# Reading a Minibinder's Interface, Step by Step

The target is an SRPBCC domain-containing protein from Reichenbachiella sp.

Target sequence: MKAKQMEHPNKVYVNRKFNCSATQLFDWLIKPELIAQWFGPKDWSVENIQTDVKVGGQFSIELRRSDSRKFFLKGKYIEIKPPTNLVFSFHYIGLSPAPPDSMITIRFKQLAPNESQLFLTQEFESMPQDMATRIAAWQHMLETLGQLVQI

Starting minibinder sequence: KTIEPLSVEVENTKEGKRYILTVKDNGETFLLFVQYYDKTGVFQAWAYDADTGKPSKYGSFPSAERKGDYIDVELYDEDLDLIVTVRFKALDN

Co-folded model of the target and the binder:
Amino acid sequence: MKAKQMEHPNKVYVNRKFNCSATQLFDWLIKPELIAQWFGPKDWSVENIQTDVKVGGQFSIELRRSDSRKFFLKGKYIEIKPPTNLVFSFHYIGLSPAPPDSMITIRFKQLAPNESQLFLTQEFESMPQDMATRIAAWQHMLETLGQLVQI
Amino acid sequence: KTIEPLSVEVENTKEGKRYILTVKDNGETFLLFVQYYDKTGVFQAWAYDADTGKPSKYGSFPSAERKGDYIDVELYDEDLDLIVTVRFKALDN
Repeated sequence: MKAKQMEHPNKVYVNRKFNCSATQLFDWLIKPELIAQWFGPKDWSVENIQTDVKVGGQFSIELRRSDSRKFFLKGKYIEIKPPTNLVFSFHYIGLSPAPPDSMITIRFKQLAPNESQLFLTQEFESMPQDMATRIAAWQHMLETLGQLVQI
Repeated sequence: KTIEPLSVEVENTKEGKRYILTVKDNGETFLLFVQYYDKTGVFQAWAYDADTGKPSKYGSFPSAERKGDYIDVELYDEDLDLIVTVRFKALDN
């Protein structure tokens, strides 16, 4: 029996409440002009974004830092059920070392007319080298989104 | 609903403190792990079924947050649309 080998999973879990409806929150995750305002780790910003928001459609988000480093977040939509479910593949292109490929599952729950909760899981194909950074990046982005939604 | 664990153990890992909770809910016992990361100041949690050693179904989308002297872990079961909070006292000694 190897019960003591219950390893840290190769997943990031985040959930957060927002002061908007689930429908509004869903739009912030799929509309490129909204995504551009909050996507990216601390000190990175969206330079270019292209989306094809349909099942099987692809997205590409170019991120750039002030020192001219860049990387891309790319993926394909697997499930789009406004305002409750969003699933897509997620690939880091241009980082060294790059995190493994992953799948992101997002659930949205309406709590009140102007209150919703987002539940996010990012499941990696293998254990990323720096899980702490992966978790912190999502928490930063969702904190930024939370501040924007309140405006 | 908020529940307390049956026991709390603490380990010091290379990344930071890890809390290991034995939790019982609805007659089922599971292990709930809560990792603090010193590098970034974030928490991560995950759960295993104590009998099978496989990922626990009670711990979908877990998240942990420090609240004063306590740490709260929210567990969401998407099949039942139910949030369960496990609260334990942080053992800062």

The structures and binding outcomes described here all come from a structure prediction model; none is a laboratory measurement.

## Strands 3, 4 and 5 of the binder

Q: The first parent, meaning the best design so far, is the starting design. This step makes two changes, Y37W in strand 3 and Y48F in strand 4. How does binding respond?

A: The pair is predicted to leave binding about where it was, so the parent stays. In the parent, the binder's Y37 hydrogen-bonds to the target's H8 and lies against M131, A132 and I135 on a target helix. W37 keeps the helix contacts and touches H8 without that bond. Y48 rests on the target's M6 and hydrogen-bonds to the backbone of E7; F48 gives up both and meets Q5 instead. One likely reason for the tie is that both replacements are still large aromatic residues.

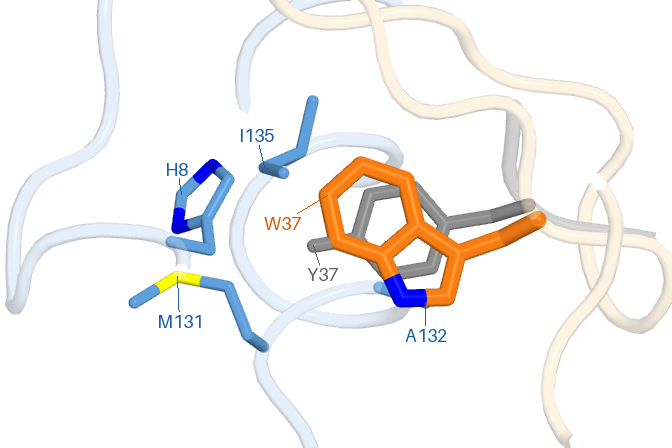
Close-up of Y37W, with the old side chain in gray, the new one in orange and the target's H8, M131, A132 and I135 in blue. Dashes in these pictures mark polar contacts in a single prediction; the text goes by what most predictions agree on, which may be fewer bonds.

Q: The next step changes one residue in strand 5, P62V. What happens to binding?

A: P62V is predicted to boost binding, and it is carried into the new parent. P62 sits against the target's Y13, whereas V62 forms a backbone hydrogen bond to N15. The pose shifts too: the binder's W46 now bonds to the backbone of K11, and S60 and F61 reach Y13. In exchange, Y37 loses its bond to H8, and T40 and V42 leave A136. Proline's backbone is poorly suited to hydrogen bonding, which may be part of why valine does better on this edge.

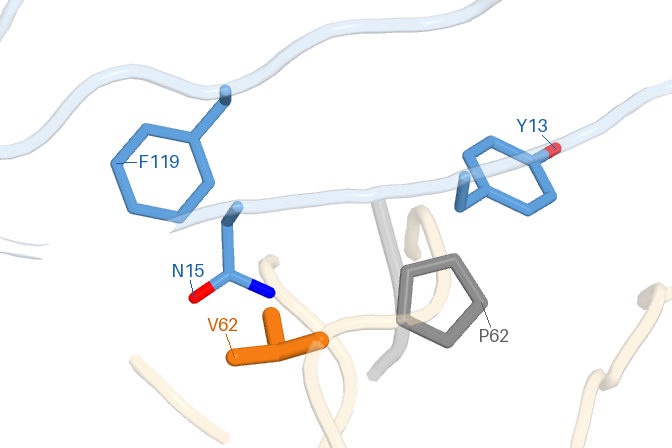
Close-up of P62V, with the target's Y13, N15 and F119 drawn.

Q: In the middle of strand 4, this step makes the change Q44H. Does the parent gain or lose?

A: Q44H is predicted to diminish binding, and the parent is kept. Q44 touches the target's V12, Y13 and I135 and hydrogen-bonds to the backbone of Y13. H44 keeps that bond and adds one to H8, but it no longer rests against V12 or Y13. The pose moves again, and W46's bond to K11 and V62's bond to N15 both disappear. The new bond to H8 probably doesn't repay those losses.

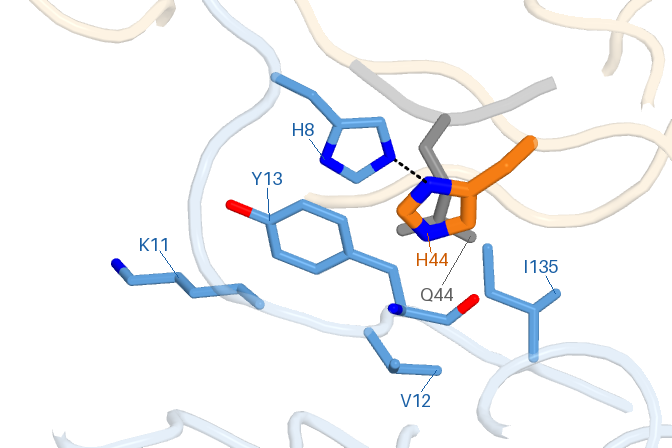
Close-up of Q44H, with the target's H8, K11, V12, Y13 and I135 drawn.

## The loop after strand 6

Q: E78K reverses the charge of a loop residue. What does this step do?

A: This change is predicted to diminish binding, so E78 stays in the parent. E78 forms a salt bridge with the target's R107. K78 still lies beside R107, but now two positive charges face each other. Repulsion in place of attraction is the likely cause. V42, in strand 4, also loses its contact with I135.

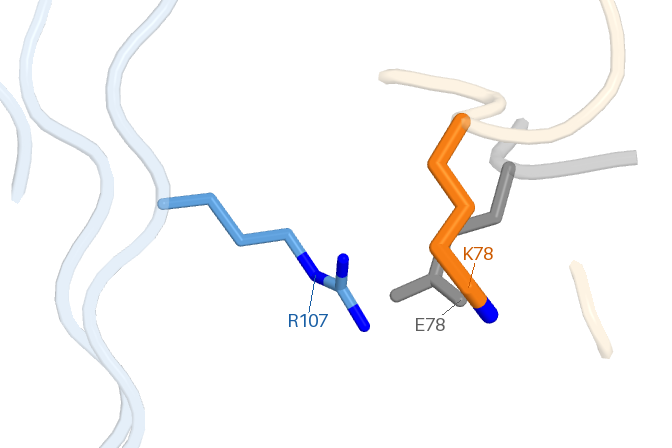
Close-up of E78K, with the target's R107 drawn.

## The side facing the target's N-terminal segment

Q: Two changes come together here, L31F in strand 3 and P55N in a loop. How does the pair fare?

A: Together they are predicted to boost binding, and both enter the new parent. L31 touches only the target's M6, while F31 spreads over M1, K2, A3 and M6. P55 has little contact with the target; N55 lies against K11 and forms backbone hydrogen bonds to E7 and K11. The binder's A50 also gains a backbone bond with M1. The larger phenylalanine plausibly covers more of the N-terminal segment, but this step can't divide the credit between the two changes.

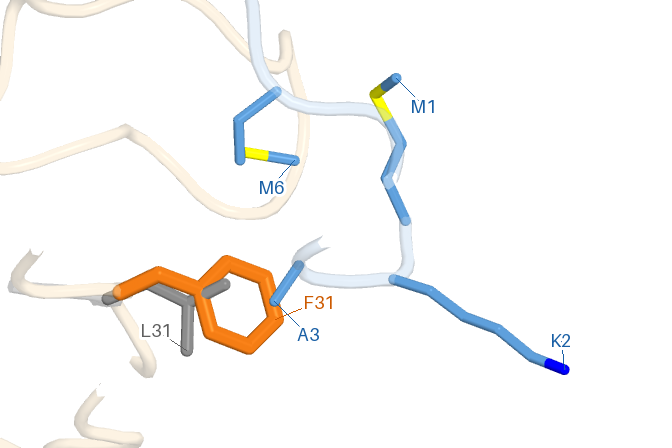
Close-up of L31F, with the target's M1, K2, A3 and M6 drawn.

Q: Near N55 in the same loop, this step makes the change G53N. What is the outcome?

A: G53N is predicted to diminish binding, and the parent keeps its glycine. G53 pairs backbone to backbone with the target's E7. N53 loses that pairing and leans on M6 instead. F31's contact with M1, A50's bond with M1 and N55's bond to K11 vanish as well. Glycine has no side chain to accommodate, so the added bulk of asparagine may be what disturbs the pairing.

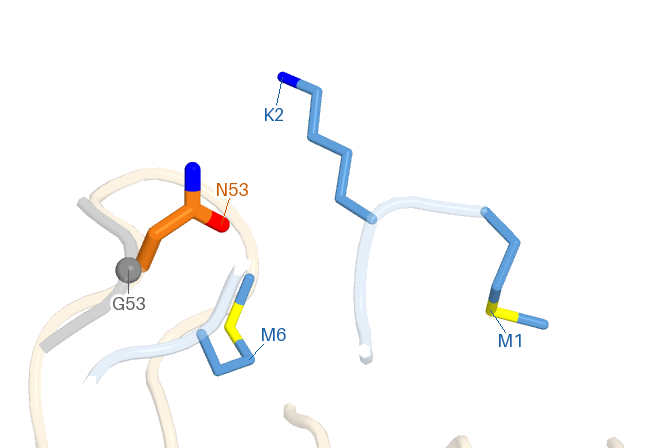
Close-up of G53N, with the target's M1, K2 and M6 drawn.

Q: In strand 3, F33M replaces an aromatic side chain with a flexible one. Does binding change?

A: Hardly: F33M is predicted to make no real difference, and the parent stands. F33 sits against the target's A3 and M6, and M33 against M6 and P9. Both side chains are large and nonpolar, which may be why they are interchangeable. This step also loses F31's contact with M1 and the bonds from A50 to M1 and from N55 to K11, just as G53N does. Those losses alone therefore don't account for the poorer result with G53N.

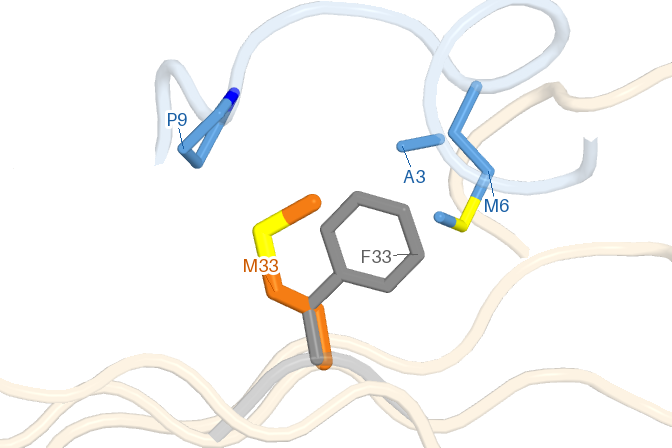
Close-up of F33M, with the target's A3, M6 and P9 drawn.

## Strands 3 to 5 and their neighboring loops

Q: This step combines Q44M in strand 4 with K54E in a loop. What becomes of binding?

A: The pair is predicted to diminish binding severely, and neither change is kept. M44 still lies against the target's Y13 and I135, but the hydrogen bond from Q44 to the backbone of Y13 is gone, since methionine's side chain is nonpolar. K54 only grazes E7, and E54 has no lasting contact. G53's pairing with E7 and N55's bond to K11 are lost too. The lost bond at position 44 is a plausible contributor, though the two changes aren't tested apart.

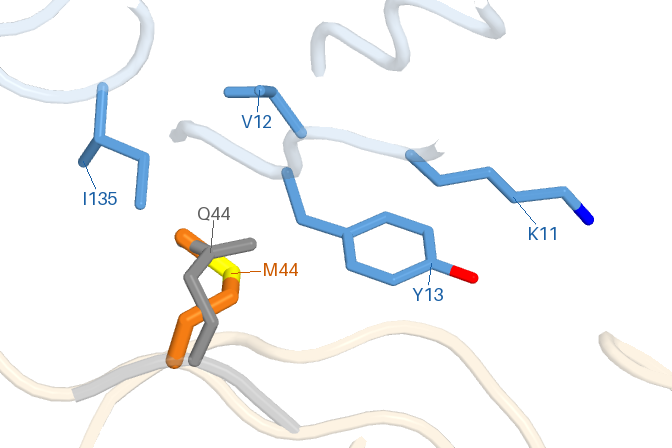
Close-up of Q44M, with the target's K11, V12, Y13 and I135 drawn.

Q: S63V swaps a small polar residue in strand 5 for a nonpolar one. What follows?

A: S63V is predicted to leave binding essentially unchanged, and the parent remains. S63 has no lasting contact with the target in the parent, and V63 only brushes Y13 and N15. Elsewhere, T40, V42 and Q44 gain contacts, while F31 leaves K2, Y48 leaves E7 and A50 loses its bond with M1. A residue so lightly engaged probably has little influence either way.

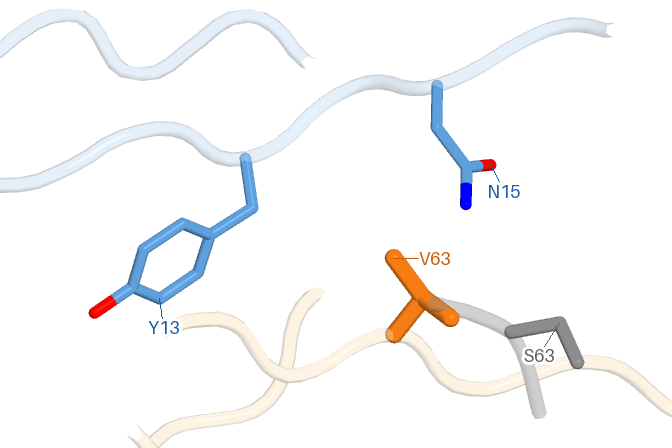
Close-up of S63V, with the target's Y13 and N15 drawn.

Q: Two strand residues change together, F31Y in strand 3 and Y48R in strand 4. How does the design respond?

A: This pair is predicted to diminish binding by a wide margin, and the parent is retained. F31 covers the target's M1, K2, A3 and M6, whereas Y31 meets only A3 and K4. R48 still touches M6 but loses Y48's contact with E7 and its bond to that residue's backbone. The pose shifts, and W46 loses its bond to K11. A charged arginine is probably a poor partner for nonpolar M6, but the step can't say which change does the harm.

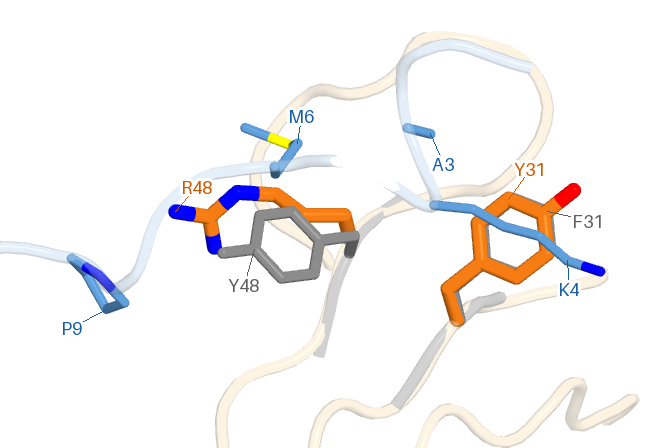
Close-up of F31Y and Y48R, with the old binder laid onto the new pose and the target's A3, K4, M6 and P9 drawn.

Q: The next pair is N55L in the loop and F61M in strand 5. What is the result?

A: Binding is predicted to diminish greatly, so N55 and F61 both stay. L55 still touches the target's K11 but loses N55's backbone bonds to E7 and K11. M61 gives up F61's contact with Y13 and gains a backbone bond to N15. Losing an aromatic ring beside Y13 may matter, but the two changes remain entangled.

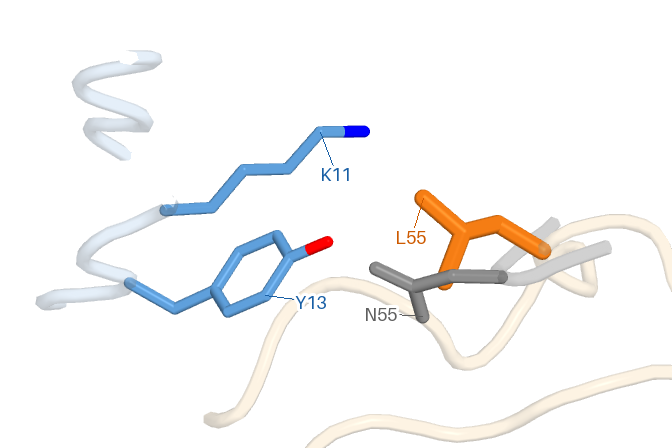
Close-up of N55L, with the old binder laid onto the new pose and the target's K11 and Y13 drawn.

## The binder's middle strands against the target's helix and tail

Q: Y37K puts a charged chain in the middle of strand 3. What does the model predict?

A: Y37K is predicted to diminish binding drastically, and the parent is unchanged. Y37 lies against the target's M131, A132 and I135. With K37, the model can't settle on a trustworthy placement of the binder, so there are no new contacts to compare. A positive charge is likely a bad match for this nonpolar patch, where tryptophan, also aromatic, is tolerated alongside Y48F.

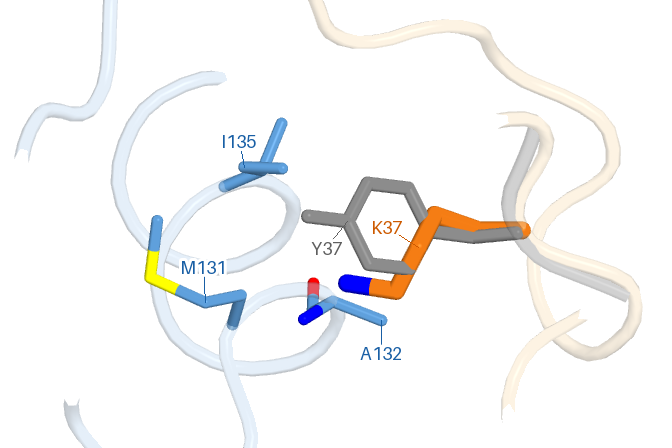
Close-up of Y37K, with the variant laid onto the earlier design's pose and the target's M131, A132 and I135 drawn.

Q: This step makes two changes, R18F in strand 2 and F31L in strand 3, the latter restoring the starting residue. How does it turn out?

A: The pair is predicted to diminish binding strongly, and neither change is adopted. R18 rests on the target's P9, while F18 merely skims H8. L31 keeps A3 and M6 but loses M1 and K2, as might be expected of a smaller side chain. G53's pairing with E7 and N55's bond to K11 also go. The blame can't be assigned to one change, though the result is in keeping with the earlier gain from L31F and P55N.

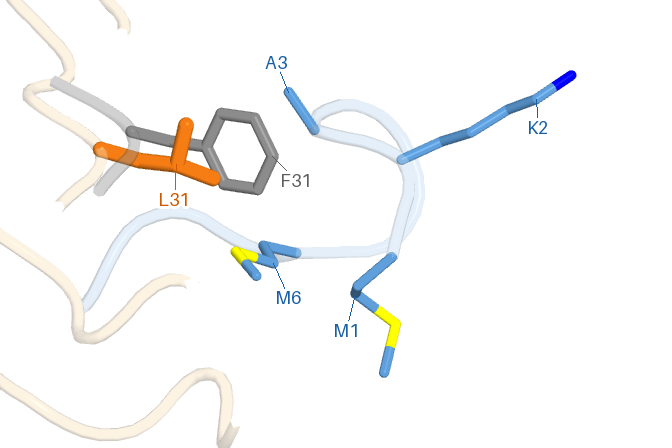
Close-up of F31L, with the target's M1, K2, A3 and M6 drawn.

Q: Position 44 changes once more, this time to a large aromatic residue, Q44Y. Does it suit the site?

A: Q44Y is predicted to diminish binding by a large amount, and glutamine stays. Y44 keeps the hydrogen bond to the backbone of the target's Y13 and the contact with I135, but it rests on H8 rather than Y13. Y37 regains its bond to H8 yet leaves M131, and F31 leaves M1 and K2. The extra bulk may be the trouble, as keeping the bond is evidently not enough.

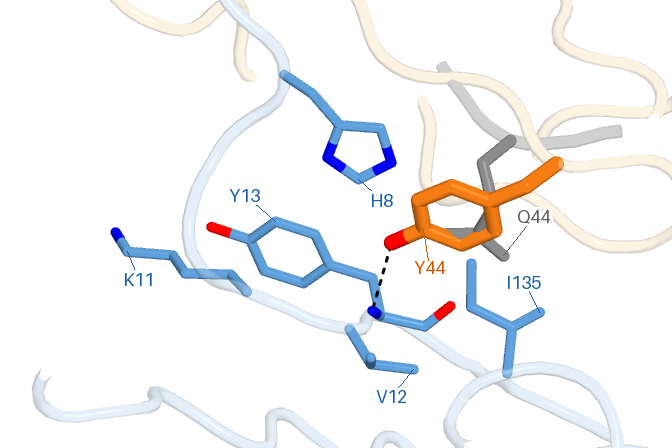
Close-up of Q44Y, with the target's H8, K11, V12, Y13 and I135 drawn.

Q: F43L alters a strand 4 residue with no lasting contact with the target. Can it matter?

A: F43L is predicted to boost binding, and it joins the parent. L43 doesn't touch the target either. Its neighbors do shift: T40 reaches A136, and V42 reaches I135 and A136. Against that, Y48 leaves E7, and the bonds from A50 to M1 and from N55 to K11 are lost. The contacts don't clearly explain the gain; any effect of this residue is presumably indirect.

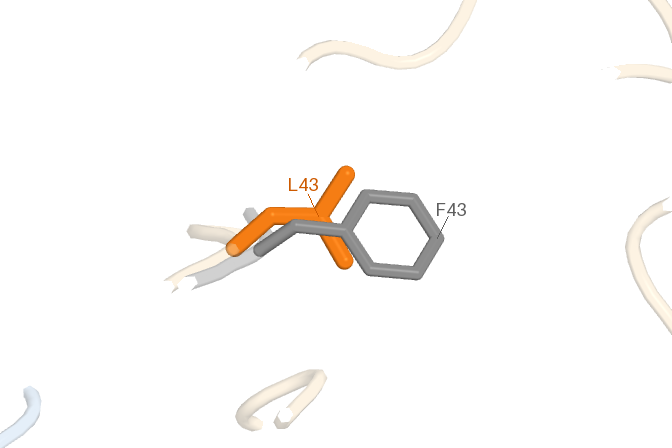
Close-up of F43L, with no target residue close enough to be drawn.

## The finished interface

The best design is this last parent, carrying L31F, F43L, P55N and P62V. It is predicted to bind far better than the starting design, in a pose the model holds with confidence.

Final sequence: KTIEPLSVEVENTKEGKRYILTVKDNGETFFLFVQYYDKTGVLQAWAYDADTGKNSKYGSFVSAERKGDYIDVELYDEDLDLIVTVRFKALDN

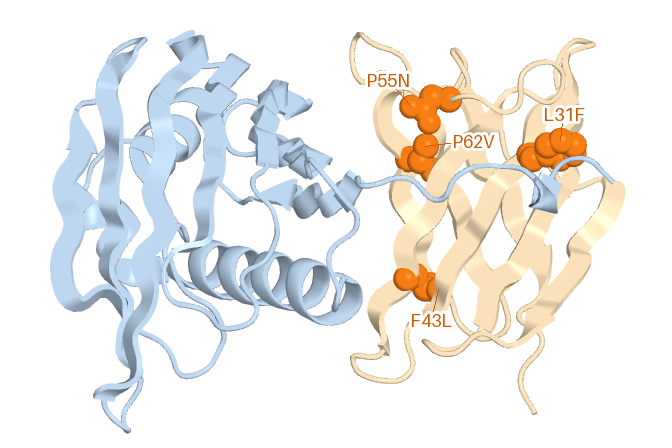
The whole final complex, with the target in pale blue, the binder in pale orange and the side chains that differ from the start as orange spheres.

## What this target wants from a binder

The predictions favor a broad nonpolar face with a few well-placed polar contacts. Against the target's helix, position 37 calls for an aromatic residue: tyrosine serves, tryptophan is tolerated alongside Y48F, and lysine fails. T40 and V42 extend this contact along I135 and A136.

Position 44 favors glutamine, which is slim, flexible and able to bond to the backbone of Y13. Histidine, methionine and tyrosine all fare worse, though methionine is tested only with K54E.

Toward the N-terminal segment, large nonpolar residues suit positions 31 and 33. Phenylalanine looks best at 31, but every test there includes a second change; at 33, methionine does equally well. Position 48 accepts tyrosine, and phenylalanine alongside Y37W, while arginine appears only in a failing pair. Glycine is favored over asparagine at 53.

On strand 5, valine beats proline at 62. F61 spans Y13, V14, N15, F119 and L120 in the final design, and is best kept, though its one replacement comes paired with N55L.

Charges belong where the target offers an opposite partner: K39 with D130, and D81 with K109. A positive charge at 78, beside R107, is best avoided, as is one at 37. Finally, F43L is a reminder that residues away from the interface can matter, even when the contacts don't show why.